# Exploring a minibinder interface with a Toprim subdomain protein

The target was a Toprim subdomain protein from Methanomassiliicoccales.

Target sequence: MNDDERLRRLDEILDRIQSMSSDHVILVEGKNDRRSLLDLNLSLDTIEVQRDGGPLRAAEMVYESGKKAIILTDWDDRGDRLAKDLSEQLSALCISYDMNIRKDLRDICIKDIKDVESLHSLYVRLERNVL

Starting minibinder: NLSEEEKEKIFERIKKIVKRASPKLTDLAEEIVEEYKKSGLDSEKLKKELKKLYEENEDAYFRVEMLLKKLAAN

The two are predicted to dock like this:
Amino acid sequence: MNDDERLRRLDEILDRIQSMSSDHVILVEGKNDRRSLLDLNLSLDTIEVQRDGGPLRAAEMVYESGKKAIILTDWDDRGDRLAKDLSEQLSALCISYDMNIRKDLRDICIKDIKDVESLHSLYVRLERNVL
Amino acid sequence: NLSEEEKEKIFERIKKIVKRASPKLTDLAEEIVEEYKKSGLDSEKLKKELKKLYEENEDAYFRVEMLLKKLAAN
Repeated sequence: MNDDERLRRLDEILDRIQSMSSDHVILVEGKNDRRSLLDLNLSLDTIEVQRDGGPLRAAEMVYESGKKAIILTDWDDRGDRLAKDLSEQLSALCISYDMNIRKDLRDICIKDIKDVESLHSLYVRLERNVL
Repeated sequence: NLSEEEKEKIFERIKKIVKRASPKLTDLAEEIVEEYKKSGLDSEKLKKELKKLYEENEDAYFRVEMLLKKLAAN
């Protein structure tokens, strides 16, 4: 996938996340991931899984919100395990969740980055390279 | 040098950057591109428009400024 196609697909995924903002909470690992999403101009409820008691507490917070979840953890081994744990906790509470955004972002990003924290910097670099 | 197609891609990117920076800047996106096409980088009206962008979103301002300078150099 060339950088022009990566940028186009990234734009589409960011638009999709924003369209889900009214009824979804996004689950990221920590504060730097939240900041990367803010720098991408994404305005939606965000939970930092590592901050408040791990996957169980995060799933309880989603339950209390009455919203669905987007799981967006890093694309390394730890992030994969955390994504699985979150999906299990959310399922146990009968909460609908999306993992397709995480998968689609991985396909764009894995060549260069493995963490959500770096997503904004990758986006700006792709933008510069394409134009 | 930039082709007309390449210039149009840059204009569309500028508008996207501005519109994403804030919902209240949607009109500003078109105004920036139109003023640049009309009067170039030296326009006082364009400078005021870019100041509004800077005050709302510094990242968006820097990215737009860079693209406008690329257009002006070509």

All structures and binding effects here were predicted, not measured, and may be mistaken.

## 1. D59T

D59T weakened the modelled interaction, so the starting design remained the template. In the binder's fourth helix, D59 had formed a hydrogen bond with target H120. Threonine instead rested against target L38 and D39, and the binder shifted, rearranging several contacts along its first helix. The aspartate's bond may have helped set the binder's orientation.

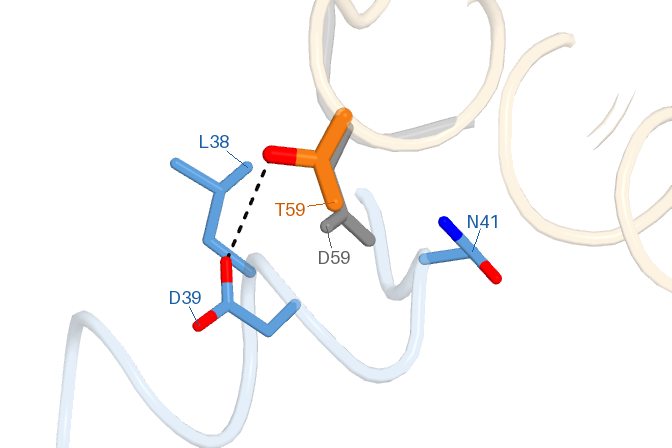
D59T near target L38, D39 and N41, with the old side chain in gray, the new one in orange and target residues in blue. In every panel, a dashed line is a polar contact in that particular model; some don't hold up in repeat predictions, and the text doesn't count them.

## 2. N57R

With N57R, the modelled interaction became far weaker, and the substitution was dropped. N57, in a binder loop, had made a hydrogen bond to target N41. The mutant could not be placed reliably on the target, so its contacts were unknown. A long, charged arginine was plausibly a poor replacement for a compact, neutral amide.

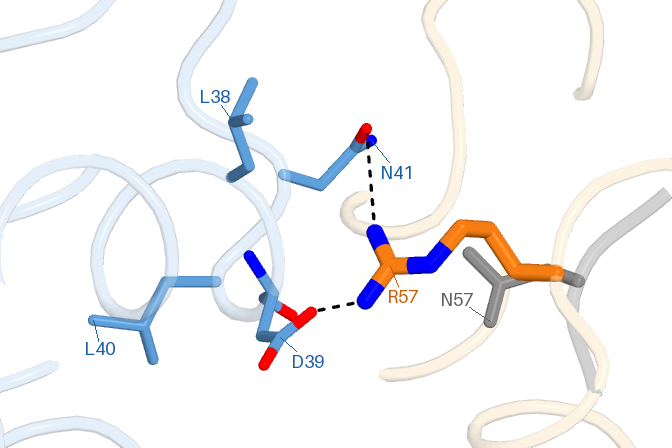
N57R alongside target L38, D39, L40 and N41.

## 3. D59R

D59R made the modelled interaction much weaker and was discarded. It replaced the binder's acidic partner for target H120 with a longer side chain of opposite charge, and no dependable binding arrangement emerged. Size, charge or the missing carboxylate could each have contributed.

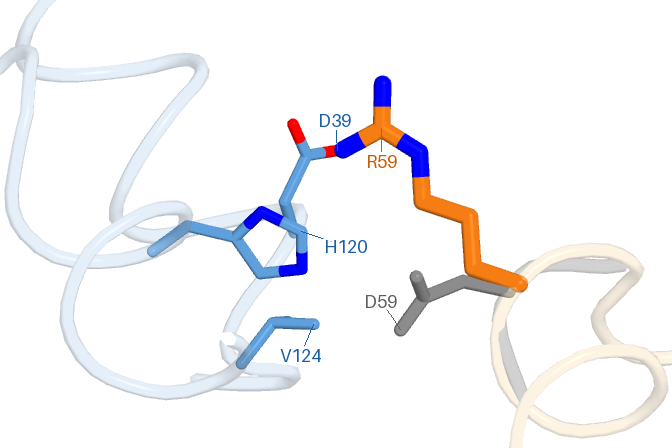
D59R with target D39, H120 and V124.

## 4. R63E

The charge reversal R63E greatly weakened the modelled interaction, and the template kept its arginine. From the binder's fourth helix, R63 had formed a salt bridge with target E127. The mutant's placement was uncertain, but a glutamate here would probably have faced another negative charge, turning attraction into repulsion.

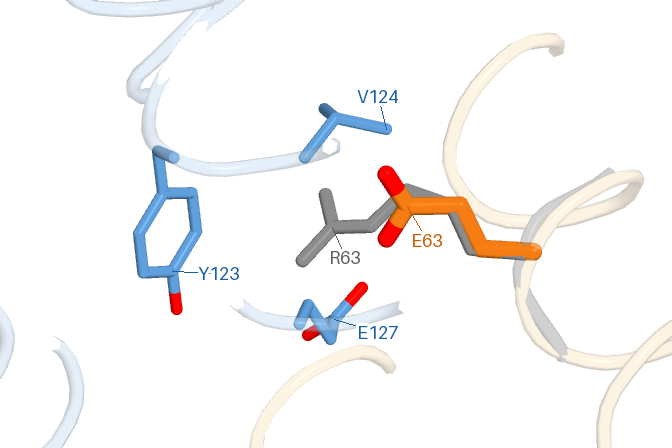
R63E beside target Y123, V124 and E127.

## 5. T26A

T26A left the modelled interaction essentially unchanged and was not carried forward. Neither threonine nor alanine at this binder loop position made a lasting contact with the target, so trimming the side chain apparently cost the interface nothing.

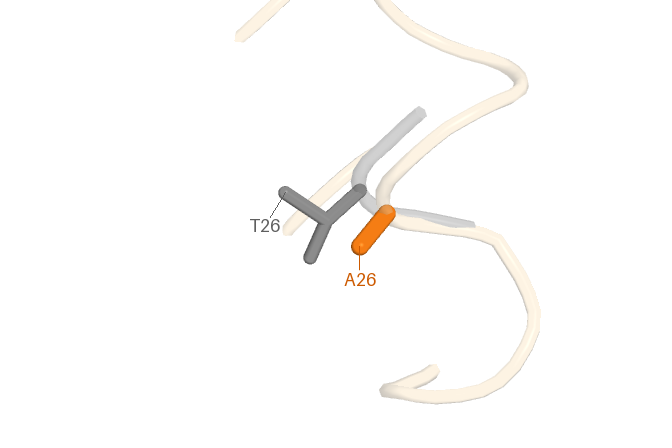
T26A in the binder, with no target residue near enough to be drawn.

## 6. R13M

The modelled interaction grew weaker with R13M, which was set aside. R13, in the binder's first helix, had formed salt bridges with target D11 and E127, hydrogen-bonded to Y123, and lain against L7, E127 and L131. Methionine offered only packing, against target E127 and V130.

Elsewhere, the binder gained contacts near the target's C-terminus through E6 and K70, while R20, N57 and L67 each gave one up. A flexible, nonpolar chain seemed unable to make up for arginine's polar bonds.

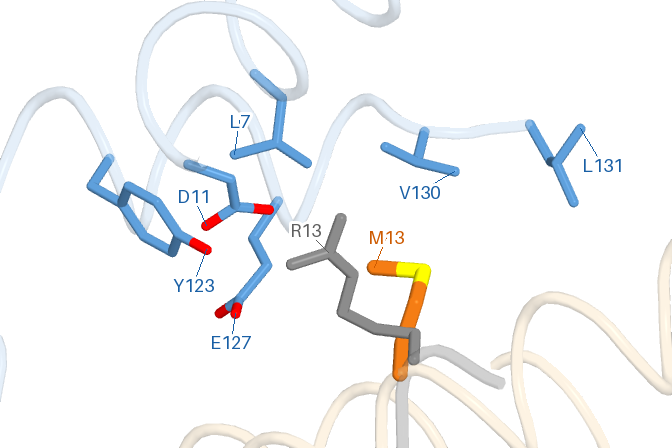
R13M among target L7, D11, Y123, E127, V130 and L131.

## 7. R13N

R13N produced a far weaker modelled interaction, leaving the template as it was. No trustworthy complex was available to inspect. Asparagine can form hydrogen bonds, but it may have been too small to replace arginine's packing against target E127 and L131, and it had no charge to offer the target's acids.

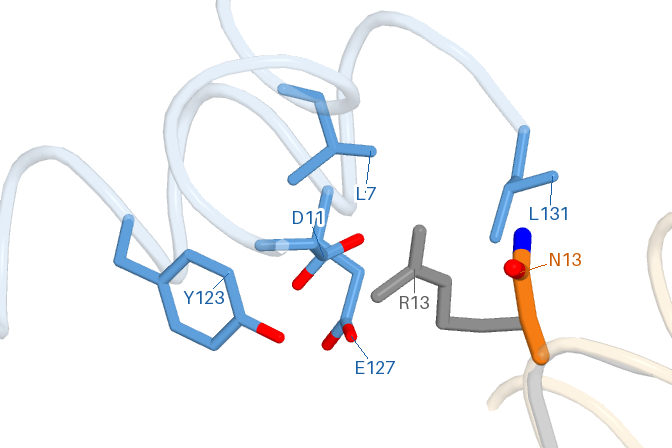
R13N with target L7, D11, Y123, E127 and L131.

## 8. D59F

After D59F, the modelled interaction was much weaker, and the mutant was rejected. Its position on the target was unresolved, though a phenyl ring could not have reproduced the hydrogen bond to target H120. With threonine, arginine and phenylalanine all falling short, this binder position appeared to prefer a small, acidic hydrogen-bond acceptor.

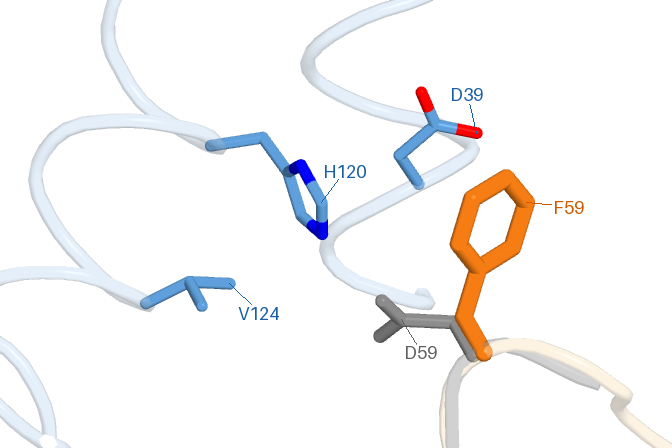
D59F near target D39, H120 and V124.

## 9. R13H

R13H strengthened the modelled interaction, and this mutant became the template. Histidine hydrogen-bonded to target E127 and stayed against E127 and L131, while giving up arginine's salt bridges and its contacts with target L7 and Y123. Nearby, binder K16 settled against target D11, and binder I17 lost touch with target E127.

The contacts alone did not explain the gain. One reading was that the ring combined a polar bond, which methionine lacked, with more packing surface than asparagine and less flexibility than arginine.

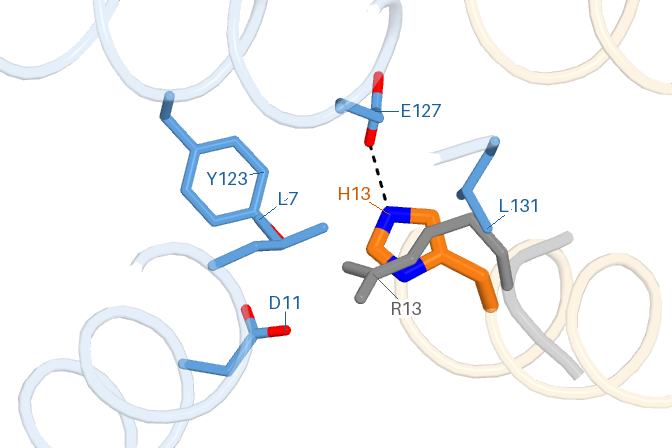
R13H among target L7, D11, Y123, E127 and L131.

## 10. A60L

On the new template, A60L sharply weakened the modelled interaction and was not kept. A60, in the binder's fourth helix, had made no consistent target contact, and leucine only grazed target N41. That target residue traded its hydrogen bond with binder N57 for one with R63, while binder R20 lost its bond to target Y123. The added bulk probably disturbed the surrounding polar contacts while contributing little of its own.

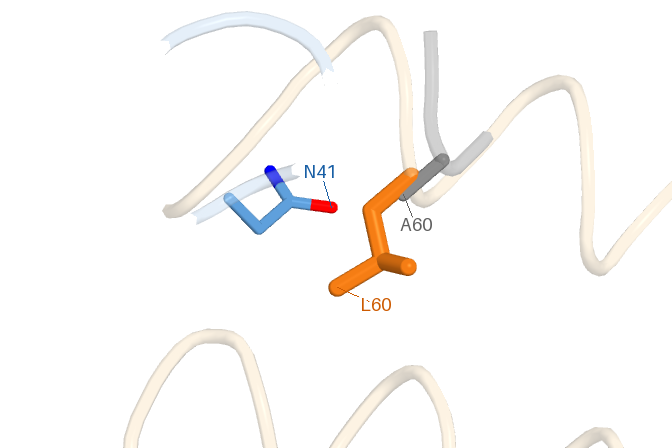
A60L next to target N41.

## 11. L67N

L67N left the modelled interaction far weaker, so leucine stayed. In the template, this fourth-helix residue only brushed target L131, and the mutant yielded no reliable complex. So light a contact hardly explained so large a loss. Asparagine is polar and a poor helix former, however, and may have unsettled the binder's own structure.

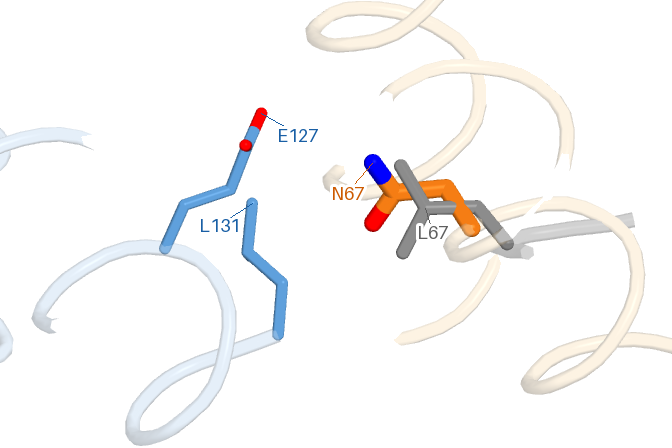
L67N with target E127 and L131.

## 12. K9R

The modelled interaction became stronger with K9R, which joined R13H in the template. At this position in the binder's first helix, both lysine and arginine formed a salt bridge with target D4 and leaned on target L131. No new partner accounted for the improvement, although arginine's broad, flat guanidinium group may have made the same contacts with better geometry.

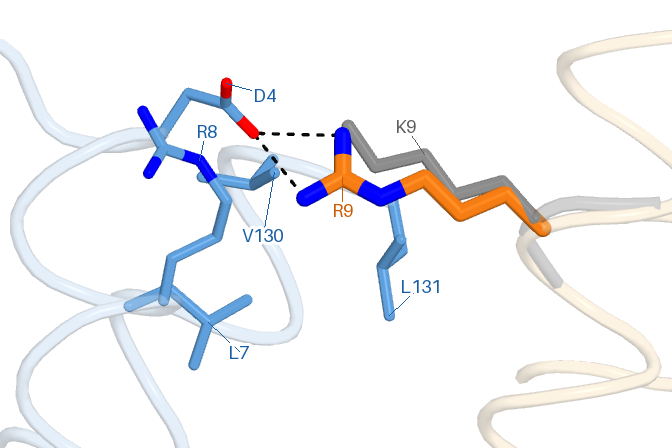
K9R near target D4, L7, R8, V130 and L131.

## 13. M66R

M66R gave a stronger modelled interaction and was added to the template. From the binder's fourth helix, methionine had only skimmed target R128. Arginine lay more fully against it, and binder L67 also made firmer contact with target L131.

This brought two positive charges close together, which would ordinarily be a cost. Arginines can nevertheless stack against one another, and the extra packing may have outweighed the repulsion.

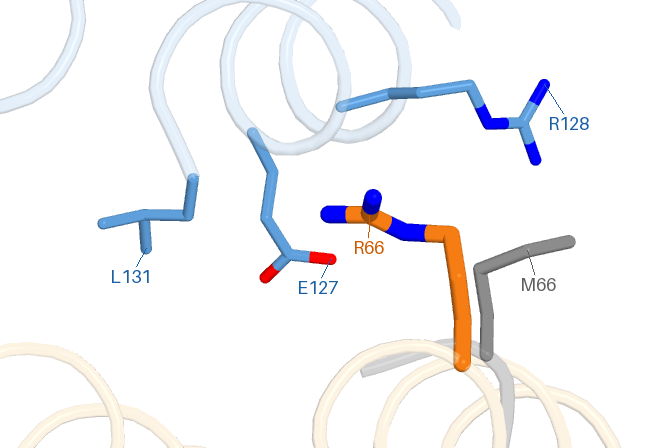
M66R beside target E127, R128 and L131.

## 14. A21Q

A21Q weakened the modelled interaction and was left out. Alanine, in the binder's first helix, had scarcely reached target N41, whereas glutamine formed a hydrogen bond with it. However, the bonds from binder N57 to target N41 and from binder D59 to target H120 both disappeared. The new bond seemed to come at the expense of a more useful arrangement.

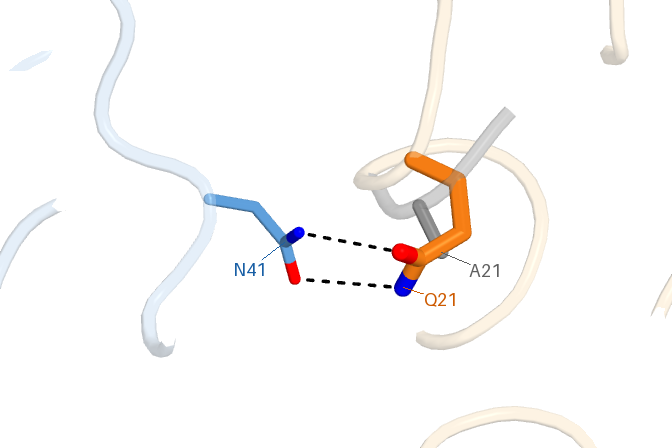
A21Q alongside target N41.

## 15. K16E

With K16E, the modelled interaction got weaker, and the template retained its lysine. K16, in the binder's first helix, had rested against target D11 and formed a salt bridge with it. Glutamate lost both contacts and sat near the negatively charged target D15. Lost attraction and added repulsion at this acidic patch were the likely causes.

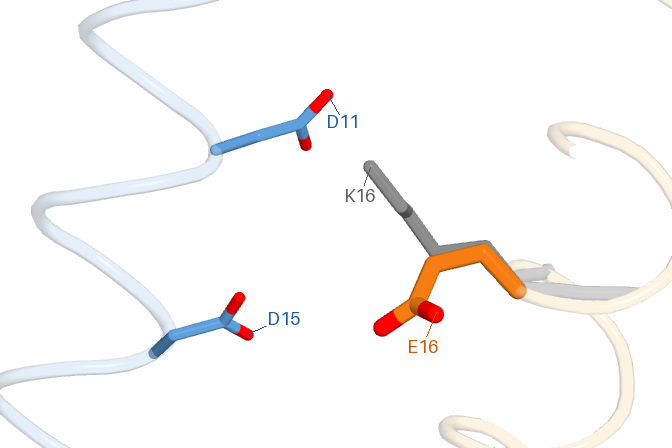
K16E with target D11 and D15.

## 16. R9V

R9V made no appreciable difference to the modelled interaction, so R9 stayed in the template. Valine gave up the salt bridge to target D4 and kept only a light touch on target L131. It also removed a positive charge that, in this template, lay close to target R8. Relief of that repulsion may have offset the lost contacts.

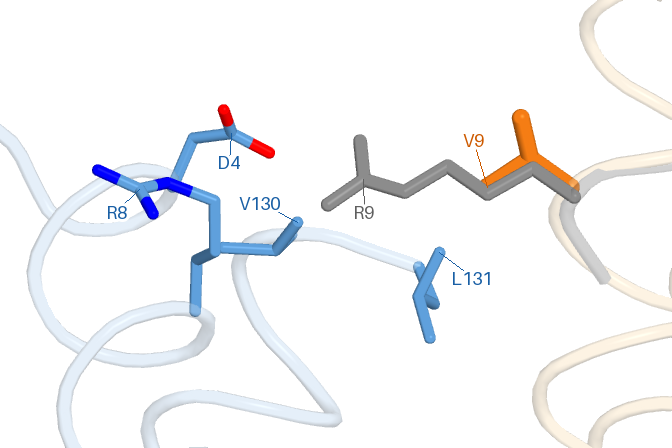
R9V near target D4, R8, V130 and L131.

## What this target wants from a binder

The best design was K9R+R13H+M66R, whose modelled interaction was far stronger than that of the starting design. Its interface was predicted with confidence.

Final minibinder: NLSEEEKERIFEHIKKIVKRASPKLTDLAEEIVEEYKKSGLDSEKLKKELKKLYEENEDAYFRVERLLKKLAAN

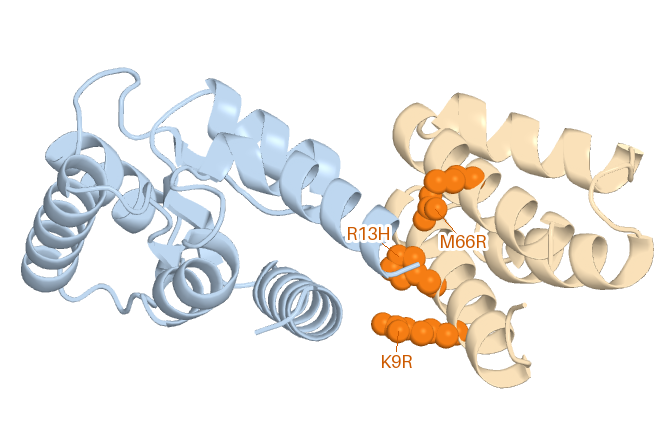
The whole final complex, with the target in pale blue, the binder in pale orange and the side chains of K9R+R13H+M66R as orange spheres.

Along the binder's first helix, the predictions favored positive side chains facing the target's acids: K16 at target D11, and R20, which was never varied, at target D11 and D15. Binder position 13 did best with histidine, a compact polar ring against target E127 and L131. At binder position 9, arginine improved on lysine, but valine later did about as well, so the salt bridge to target D4 appeared dispensable.

In and just before the binder's fourth helix, the predictions favored short hydrogen-bonding side chains, with N57 meeting target N41 and D59 meeting target H120. Farther along, they preferred a positive R63 opposite target E127, a long R66 against target R128, and a hydrophobic L67 against target L131, which the untested binder K70 also contacted.

The changes to avoid, by these predictions, were acids at binder positions 16 and 63, bulky replacements at 57, 59 and 60, and asparagine at 13 or 67. Extra bonds to target N41 also deserved caution, since both mutants that gained a hydrogen bond there lost the one from binder N57 and had a weaker modelled interaction.